Fitting an antibody to 7,8-dihydroneopterin aldolase

This site on 7,8-dihydroneopterin aldolase from Actinomycetes mixes acidic side chains with hydrophobic ones along a helix, next to a strand of small residues. The chemical problem is to cover the greasy surface without leaving the nearby carboxylates cut off from water and short of hydrogen bonds.

Target: MFARHQSASGPTAGRGVRSEHTGAESVRPVRPARRDVIRLMGISAVGHHGVFEAEKREGQPFAVDVVMHVDVAEAAATDDLTKTVNYAEVGDLVAGFIMGEPFDLIETLADRIAGTILQTQPLAGTVEVTVHKPQAPLPHEFHDVQVTVVRDRADLEASR

Starting antibody Fv: VH: QVQLQESGGGLVNLGGSMTLSCVASGFTFEIAAMSWVRQTPEKTLELVAAIGQFGTRTYYPDTLKGRVTISRDNAKKTLYLQMSSLNFEDTALYYCARFGFLLKSIAYWGQGTTVTVSS VL: DIELTQSPPSLPVSLGDQVSISCRSSQSFPDFNGNTYLHWYLQKPGQSPKLVIYKLSNRFSGVPDRFSGSGSGTDFTLKISRVAAEDLGLYFCSQSDKVSITFGSGTKLEIK

Here is the predicted structure of the unmutated complex.
Amino acid sequence: MFARHQSASGPTAGRGVRSEHTGAESVRPVRPARRDVIRLMGISAVGHHGVFEAEKREGQPFAVDVVMHVDVAEAAATDDLTKTVNYAEVGDLVAGFIMGEPFDLIETLADRIAGTILQTQPLAGTVEVTVHKPQAPLPHEFHDVQVTVVRDRADLEASR
Amino acid sequence: QVQLQESGGGLVNLGGSMTLSCVASGFTFEIAAMSWVRQTPEKTLELVAAIGQFGTRTYYPDTLKGRVTISRDNAKKTLYLQMSSLNFEDTALYYCARFGFLLKSIAYWGQGTTVTVSS
Amino acid sequence: DIELTQSPPSLPVSLGDQVSISCRSSQSFPDFNGNTYLHWYLQKPGQSPKLVIYKLSNRFSGVPDRFSGSGSGTDFTLKISRVAAEDLGLYFCSQSDKVSITFGSGTKLEIK
């Protein structure tokens, strides 16, 4: 689906604080960064990620949750899609990673998804990606196996 | 706003080879899976090849394996199809197509480029 | 591969008619969430195919509500409640399962 998303939110919150014991340097407080987030939850498909040959051959269901830390104040003020994250593109790239080239580790899958979101969505500051592998071939009864990675722009620069 | 512009079709001799190109714009090409779909003179639609966003995973129908190759250049936003050992059944209108992973379908098609195989 | 058999191959109509187009698959193909990715395209003369219905019953953007899709198991139907001139053309059902995409043989909707 290639539908666009428009966000609505209120005014931005303030930022942090400074020092202060001298009158010569009266400095305005730095407002805290906004805490706005965009969530895409439960993007699901069959994938072939895993170390075992049966996993690579047969596949299993995976789900991915994405939380993106984005200041949406300008998008909300102007009603302008170019001032926020393109949700349709993020959803599609996530589904593409699930269905695409297999990785041995879901840690790697989560890391690659997070990095690609940061590369393709410049307005995202921090990205949290959770990969769910509920049918992992373990000998015990369990509900789910999950890996969450958290990446920001400093992490993107370090990996270059 | 999505645009897919095919080129490289034309008349080709039986047994010959050719390469089709598709230049894409209006979307983030490097995250999209792409495909070639052809329409025969009888109006039948057939997938010819598909390629993942990184260029490393490809799919070919069994009837075409060994004589078609799909590739992409993400820097140039261009998709390619190489065909060899062409026969009369390859005469068709060849569409460049963008696959949507969420829809699991083709939502955007180019205008097509015609390949005509003659003796 | 999943084969799609489409009928009828040609469907002559008068404007305003209600019509149905049938598509049958060689096997059912739900994903693990129960979704069946069966789609319908319209190709007008001289144009490329355009998506009309995706995932059984969802109208694509800009498609009028006189179009509806339904189906279960291996039997799928596209219905047009009041055929308009702009609805004439060639209809294809299509499926995606795993890595393959296949198309039905087409149904030409044309004036009697």
């Amino acid at each position: 689906m290639f539908a666009r998303h428009q966000s609505a939110s209120g005014p931005t919150a303030g930022r942090g604080v400074r020092s202060e014991h001298t009158g010569a340097e009266s400095v305005r407080p730095v407002r805290p960064a906004r805490r706005d987030v965009i969530r895409l939850m439960g993007i699901s498909a069959v994938g072939h990620h895993g170390v075992f040959e049966a996993e690579k051959r047969e596949g299993q269901p995976f789900a991915v949750d994405v939380v993106m830390h984005v200041d949406v104040a300008e998008a909300a003020a102007t009603d302008d899609l170019t001032k926020t994250v393109n949700y349709a593109e993020v959803g599609d790239l996530v589904a593409g990673f699930i269905m695409g080239e297999p990785f041995d580790l879901i840690e790697t899958l989560a890391d690659r998804i997070a990095g690609t979101i940061l590369q393709t969505q410049p307005l995202a500051g921090t990205v949290e990606v959770t990969v769910h592998k509920p049918q992992a071939p373990l000998p015990h009864e369990f509900h789910d196996v999950q890996v969450t990675v958290v990446r920001d722009r400093a992490d993107l620069e370090a990996s270059r | 706003q999505v645009q897919l512009q095919e080129s490289g079709g034309g008349l080709v001799n039986l047994g010959g080879s050719m390469t089709l190109s598709c230049v894409a714009s209006g979307f983030t090409f490097e995250i999209a899976a792409m495909s070639w779909v052809r329409q025969t003179p009888e109006k039948t639609l057939e997938l010819v090849a598909a390629i993942g966003q990184f260029g490393t995973r490809t799919y070919y129908p069994d009837t075409l394996k060994g004589r078609v190759t799909i590739s992409r250049d993400n820097a140039k936003k261009t998709l390619y199809l190489q065909m060899s050992s062409l026969n009369f059944e390859d005469t068709a209108l060849y569409y460049c197509a963008r696959f949507g992973f969420l829809l699991k379908s083709i939502a955007y098609w180019g205008q097509g480029t015609t390949v005509t195989v003659s003796s | 591969d999943i084969e799609l058999t489409q009928s009828p191959p040609s469907l002559p109509v008068s404007l305003g008619d209600q019509v149905s187009i049938s598509c049958r698959s060689s096997q059912s193909f739900p994903d693990f969430n129960g979704n069946t990715y069966l789609h319908w395209y319209l190709q007008k003369p001289g144009q490329s195919p355009k998506l009309v219905i995706y995932k059984l019953s969802n109208r694509f953007s800009g498609v009028p509500d006189r179009f509806s899709g339904s189906g279960s198991g291996t039997d799928f139907t596209l219905k047009i409640s009041r055929v308009a001139a702009e609805d004439l053309g060639l209809y294809f059902c299509s499926q995606s399962d795993k890595v393959s995409i296949t198309f039905g043989s087409g149904t030409k909707l044309e004036i009697k």

All structures and outcomes here are computed, so experiments might tell a different story. Antibody residues carry the label VH or VL and are numbered sequentially along each chain; unlabelled residues belong to the target. Each design adds script-chosen mutations to the template, the best design so far, which begins as the starting antibody.

1. What do VH T56I, R98G and L102K do together? VH Thr56 hydrogen-bonds to Glu101, and VH Arg98 has no steady contact. VH Leu102 rests on Gly91 and Asp92, bonding to the latter through its backbone. Prediction: a large loss, with no reliable placement on the target. A lost hydrogen bond, a looser CDR-H3 base or a poorly accommodated charge could each contribute.

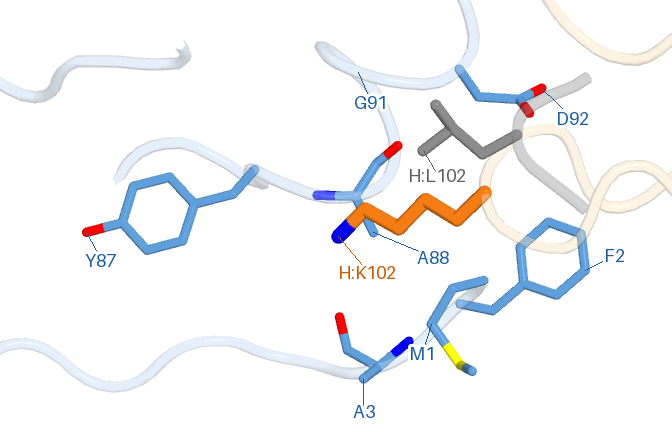
VH L102K is overlaid on the earlier pose near Gly91 and Asp92, with the old side chain gray, the new one orange and target residues blue. Only one of the repeated predictions is pictured each time, with dashes for its possible hydrogen bonds; the text goes by what most predictions agree on, which may be fewer bonds.

2. How about VH I31E and F101L? VH Ile31 touches Glu89 and Leu93, while VH Phe101 covers Asp92, Ala95, Gly96 and Met99. Prediction: computed binding drops sharply, and the pose becomes uncertain. Glutamate may repel Glu89, and leucine may cover the helix less well than a flat ring.

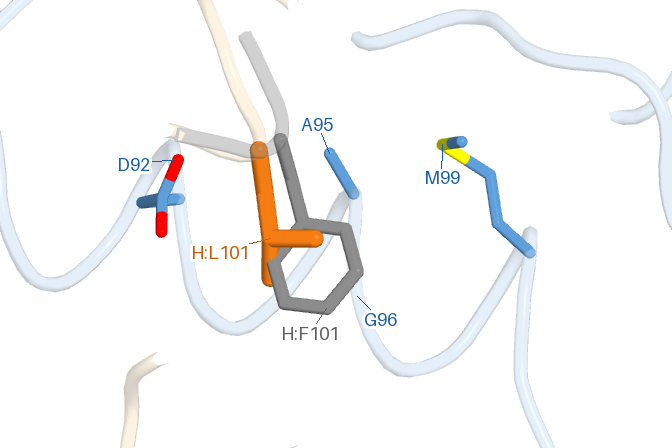
VH F101L is overlaid on the earlier pose beside Asp92, Ala95, Gly96 and Met99.

3. What follows from VH Q53R and R98E with VL F32T? VH Gln53 grazes Gly96 and Phe97, VH Arg98 lacks a regular partner, and VL Phe32 lies against Ser44, Ala45, Val46 and Pro61. Prediction: the design scores far below the template. No dependable complex emerges, perhaps because threonine gives up hydrophobic cover or the charge changes disturb the VH loops.

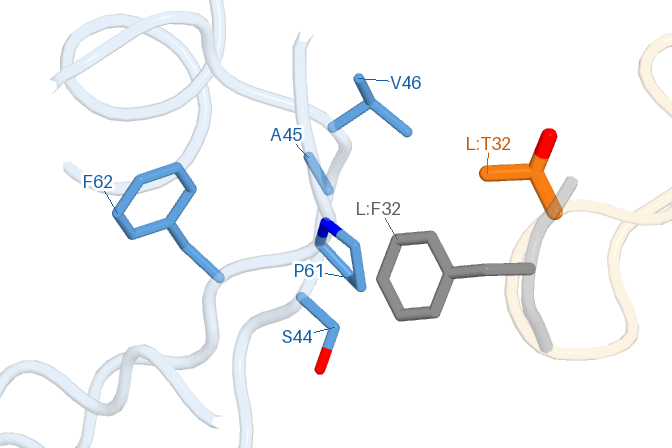
VL F32T is overlaid on the earlier pose near Ser44, Ala45, Val46 and Pro61.

4. What happens with VH T28S, L102N and L103N? VH Thr28 hydrogen-bonds to Glu89, VH Leu102 sits on Gly91 and Asp92, and VH Leu103 makes no lasting contact. Prediction: a large loss, leaving the docking unresolved. Two polar amides probably substitute poorly for leucines in this hydrophobic loop.

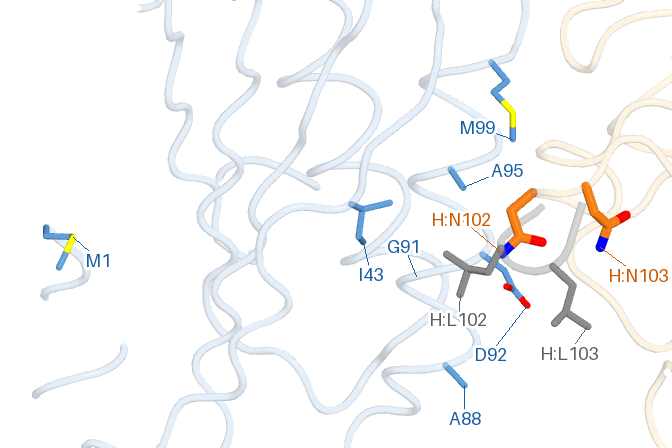
VH L102N and L103N appear with Met1, Gly91, Asp92 and Ala95.

5. Where do VH L103Q and VL N33L lead? VH Leu103 has no stable contact, and VL Asn33 only brushes Ser44. Prediction: computed binding goes down. The pose shifts, with VL Leu33 meeting Ser44, Ala45 and Pro61 and VL Asp31 reaching Val46. Meanwhile VL Phe32 trades Pro61 for Gln60, and VH Arg57 leaves Gly100. This rearrangement, or the more polar CDR-H3, may outweigh the new packing.

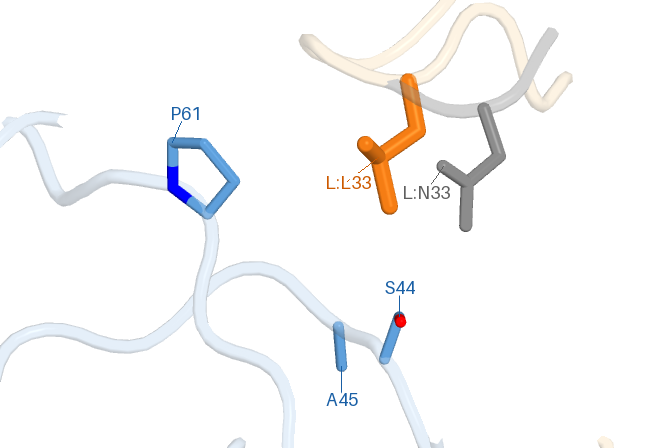
VL N33L is shown with Ser44, Ala45 and Pro61.

6. How does VH I31V fare with VL Y54G? VH Ile31 contacts Glu89 and Leu93; the framework residue VL Tyr54 has no consistent target partner. Prediction: far below the template, without a trustworthy pose. Valine shortens a contact side chain, while deleting the tyrosine ring may remove support for nearby loops.

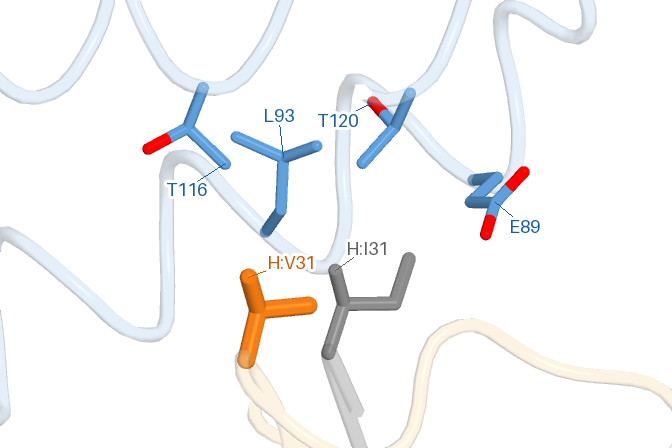
VH I31V appears among Glu89, Leu93, Thr116 and Thr120.

7. What about VH T28I and L102F with VL Y54F? VH Thr28 bonds to Glu89, VH Leu102 meets Gly91 and Asp92, and VL Tyr54 makes no steady contact. Prediction: computed binding falls steeply, and no clear pose remains. Isoleucine lacks threonine's hydrogen-bonding hydroxyl, and a ring at VH 102 may crowd the helix.

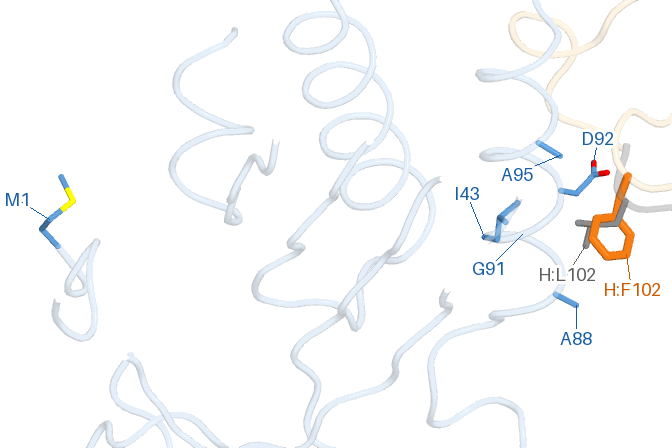
VH L102F is shown near Ile43, Gly91, Asp92 and Ala95.

8. What comes of VH F99T, F101S and Y108F? VH Phe99 skims Asp92, VH Phe101 spans the helix from Asp92 to Met99, and VH Tyr108 has no regular contact. Prediction: a large loss. The antibody cannot be placed reliably, plausibly because CDR-H3 gives up two aromatic rings.

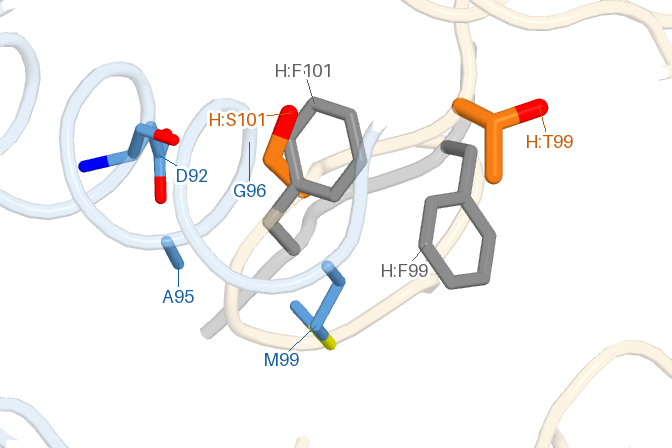
VH F101S and F99T appear beside Asp92, Ala95, Gly96 and Met99.

9. How do VH R57S and F101E compare? VH Arg57 leans on Gly100 and Glu101, and VH Phe101 covers the helix beside Asp92. Prediction: this pair scores far below the template, still the starting antibody. The pose is uncertain, but a carboxylate beside Asp92 would likely be repelled, and serine lacks arginine's reach.

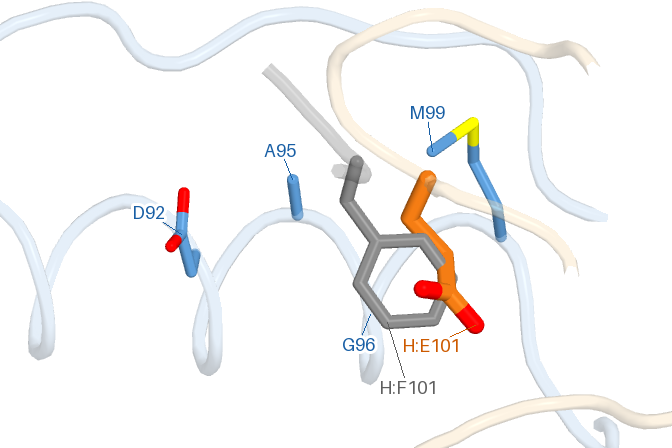
VH F101E is drawn with Asp92, Ala95, Gly96 and Met99.

10. What do VH G100I and VL D97Y bring? VH Gly100 grazes Asp92, and VL Asp97 has no lasting contact. Prediction: a gain, making this the new template. The pose shifts, yet VH Ile100 still only grazes Asp92 and VL Tyr97 finds no steady partner. The contacts do not explain the result.

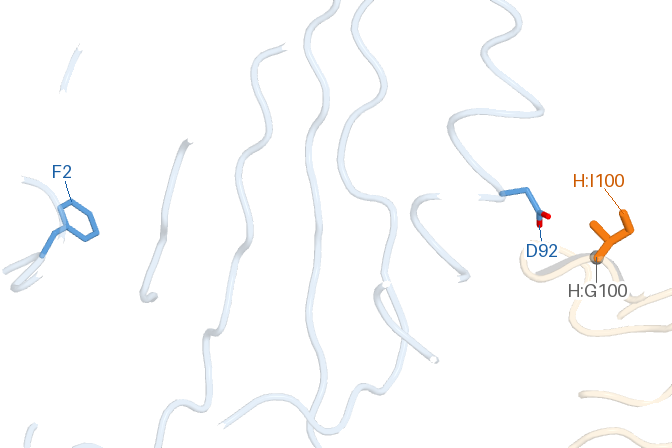
VH G100I is shown with Phe2 and Asp92.

11. What changes with VH K104Q and VL V99E? Neither original residue consistently touches the target in this template. Prediction: computed binding goes down. In a shifted pose, VH Gln104 meets Met99, while VL Glu99 has no stable contact. Both mutations make the antibody more negative, which may be unhelpful near an acidic site.

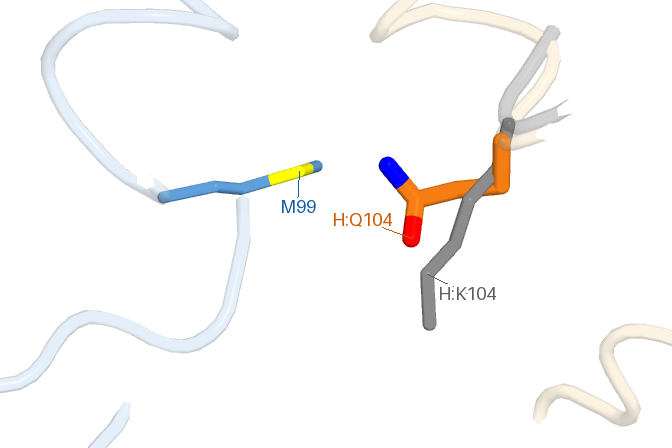
VH K104Q appears beside Met99.

12. What is the effect of VH R57Q and F101M? VH Arg57 contacts Gly100 and Glu101, now also bonding to the Gly100 backbone; VH Phe101 covers its usual helix patch. Prediction: a loss. VH Met101 preserves the ring's contacts and the backbone bond to Asp92, but VH Gln57 scarcely reaches its partners and VH Ile31 loses Glu89. The missing arginine interactions are a plausible cause, though methionine may share the cost.

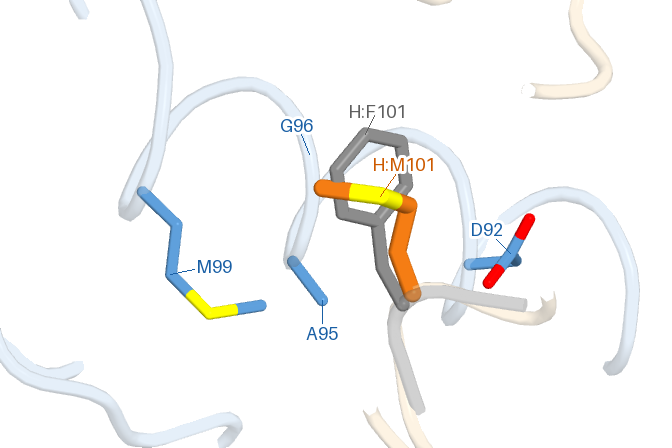
VH F101M is shown against Asp92, Ala95, Gly96 and Met99.

13. How do VL F32L, N33L and V99E combine? VL Phe32 touches Val46 and Pro61, VL Asn33 brushes Ser44, and VL Val99 has no regular partner. Prediction: computed binding goes up, and all three enter the template. VL Leu32 keeps Val46, VL Leu33 covers Ser44, Ala45, Val46 and Pro61, and VL Asp31 gains Val46; VL Glu99 makes no steady contact. Better hydrophobic cover of the strand seems likely to help. Since VL N33L and V99E each appear in an earlier losing design, the accompanying mutations evidently matter.

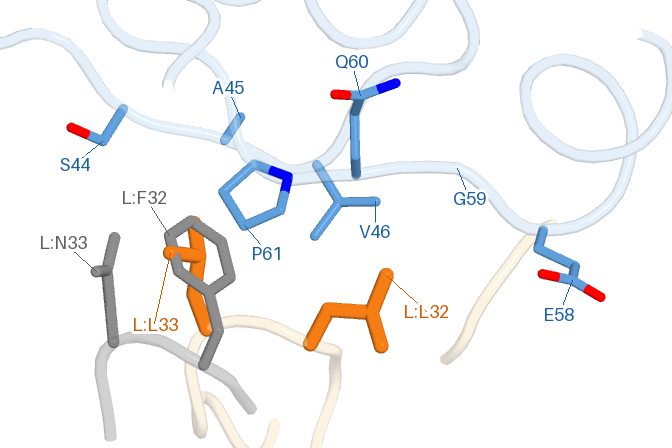
VL F32L and N33L appear with Ser44, Ala45, Val46 and Pro61.

14. What does VH I31T do alongside VL F29L and Y37L? VH Ile31 rests on Glu89 and Leu93, while neither VL ring steadily touches the target. Prediction: the design scores below the template. VH Thr31 retains only Leu93 and VL Asp31 loses Val46, although VH Gln53 gains a hydrogen bond to the Gly96 backbone. Reduced packing may be responsible, with the VL rings perhaps supporting their loop.

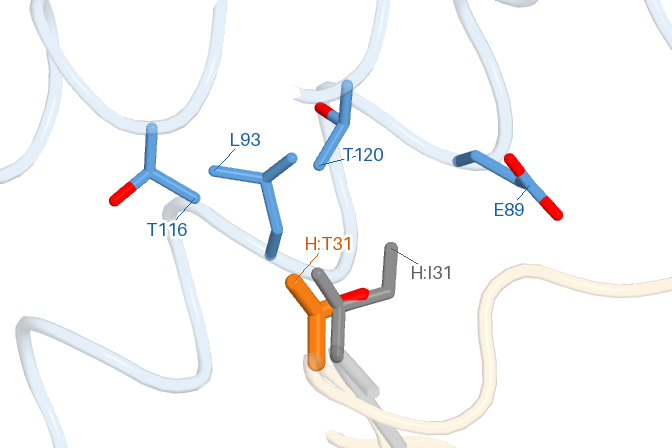
VH I31T is shown with Glu89, Leu93, Thr116 and Thr120.

15. What if VH I31T is paired with VH K104Q? VH Ile31 touches Glu89 and Leu93, and VH Lys104 contacts Met99 in this template. Prediction: a loss. VH Gln104 keeps Met99, but VH Thr31 gives up Glu89. The smaller side chain or the missing positive charge could account for it.

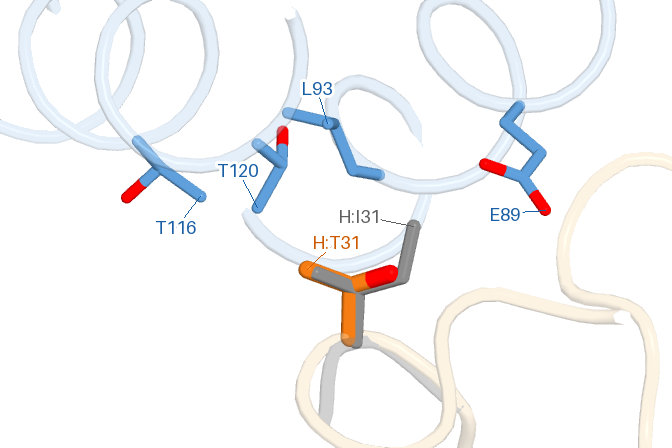
VH I31T appears near Glu89, Leu93, Thr116 and Thr120.

16. And VH I31T, F54S and K104Q together? VH Phe54 lies against Phe97, with the other two positions starting as above. Prediction: computed binding goes down. VH Thr31 holds only Leu93 and VH Gln104 keeps Met99, while VH Ser54 has no stable contact and VH Phe101 loses Met99. Breaking the aromatic pairing may contribute, but the other two mutations already score below the template without it.

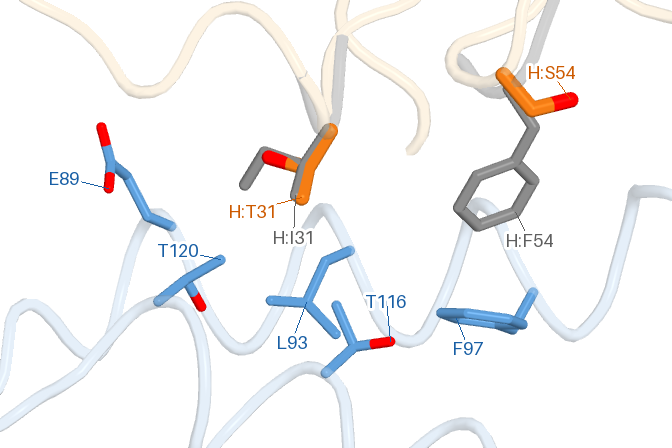
VH I31T and F54S are drawn with Glu89, Leu93 and Phe97.

17. What results from VH E30F and I31T with VL F60Y? VH Glu30 has no steady partner, VH Ile31 meets Glu89 and Leu93, and VL Phe60 touches Met1. Prediction: essentially no change, so the template stays. VH Phe30 reaches Thr120, and VH Gln53 bonds to the Gly96 backbone. However, VH Thr31 keeps only Leu93, VH Thr28 loses its backbone bond to Glu89, and VL Tyr60 leaves Met1. These changes may roughly cancel.

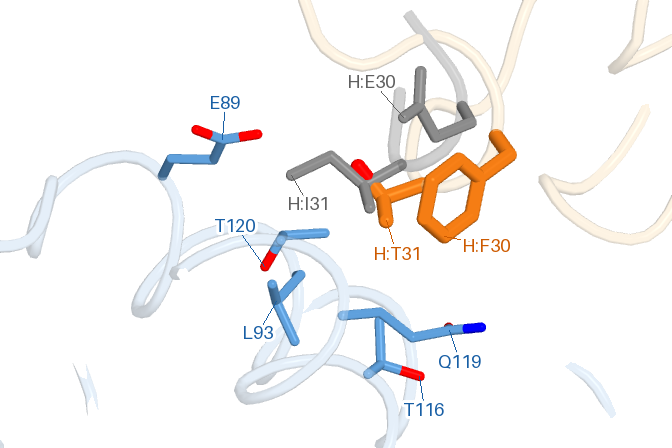
VH I31T and E30F appear with Glu89, Leu93 and Thr120.

The best overall is design 13, a large predicted gain over the start. It carries VH G100I and VL F32L, N33L, D97Y and V99E.

Final antibody: VH: QVQLQESGGGLVNLGGSMTLSCVASGFTFEIAAMSWVRQTPEKTLELVAAIGQFGTRTYYPDTLKGRVTISRDNAKKTLYLQMSSLNFEDTALYYCARFIFLLKSIAYWGQGTTVTVSS VL: DIELTQSPPSLPVSLGDQVSISCRSSQSFPDLLGNTYLHWYLQKPGQSPKLVIYKLSNRFSGVPDRFSGSGSGTDFTLKISRVAAEDLGLYFCSQSYKESITFGSGTKLEIK

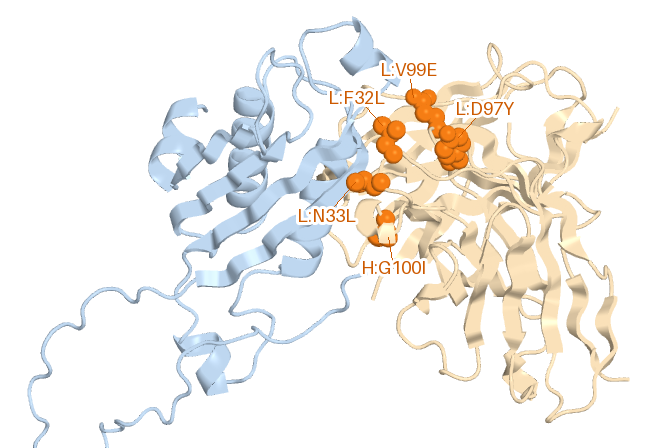
The final complex shows the target in pale blue and the antibody in pale orange, with side chains that differ from the start as orange spheres.

What does this target want? The predictions favor hydrophobic cover of the helix, with hydrogen bonds for its acids. VH Phe101 and Leu102 supply both, lying on the helix while their backbones bond to Asp92. VH Thr28 offers Glu89 a hydroxyl and a backbone bond, VH Ile31 covers Glu89 and Leu93, and aromatic VH Phe54 meets Phe97. The long, basic VH Arg57 reaches Gly100 and Glu101, and VH Lys104 lies against Met99.

On the strand around Val46, the predictions favor paired leucines at VL 32 and 33. They also favor VH Ile100 together with VL Tyr97, for reasons the contacts leave open. In the final model, VH Leu103, VL Tyr54 and VL Phe60 gather around Met1.

The predictions disfavor combinations that put polar or charged residues at VH 101 to 103, shorten VH Arg57 or neutralize VH Lys104, and no design replacing VH Ile31 comes out ahead. Because every design changes several residues, each of these single-position preferences remains an inference.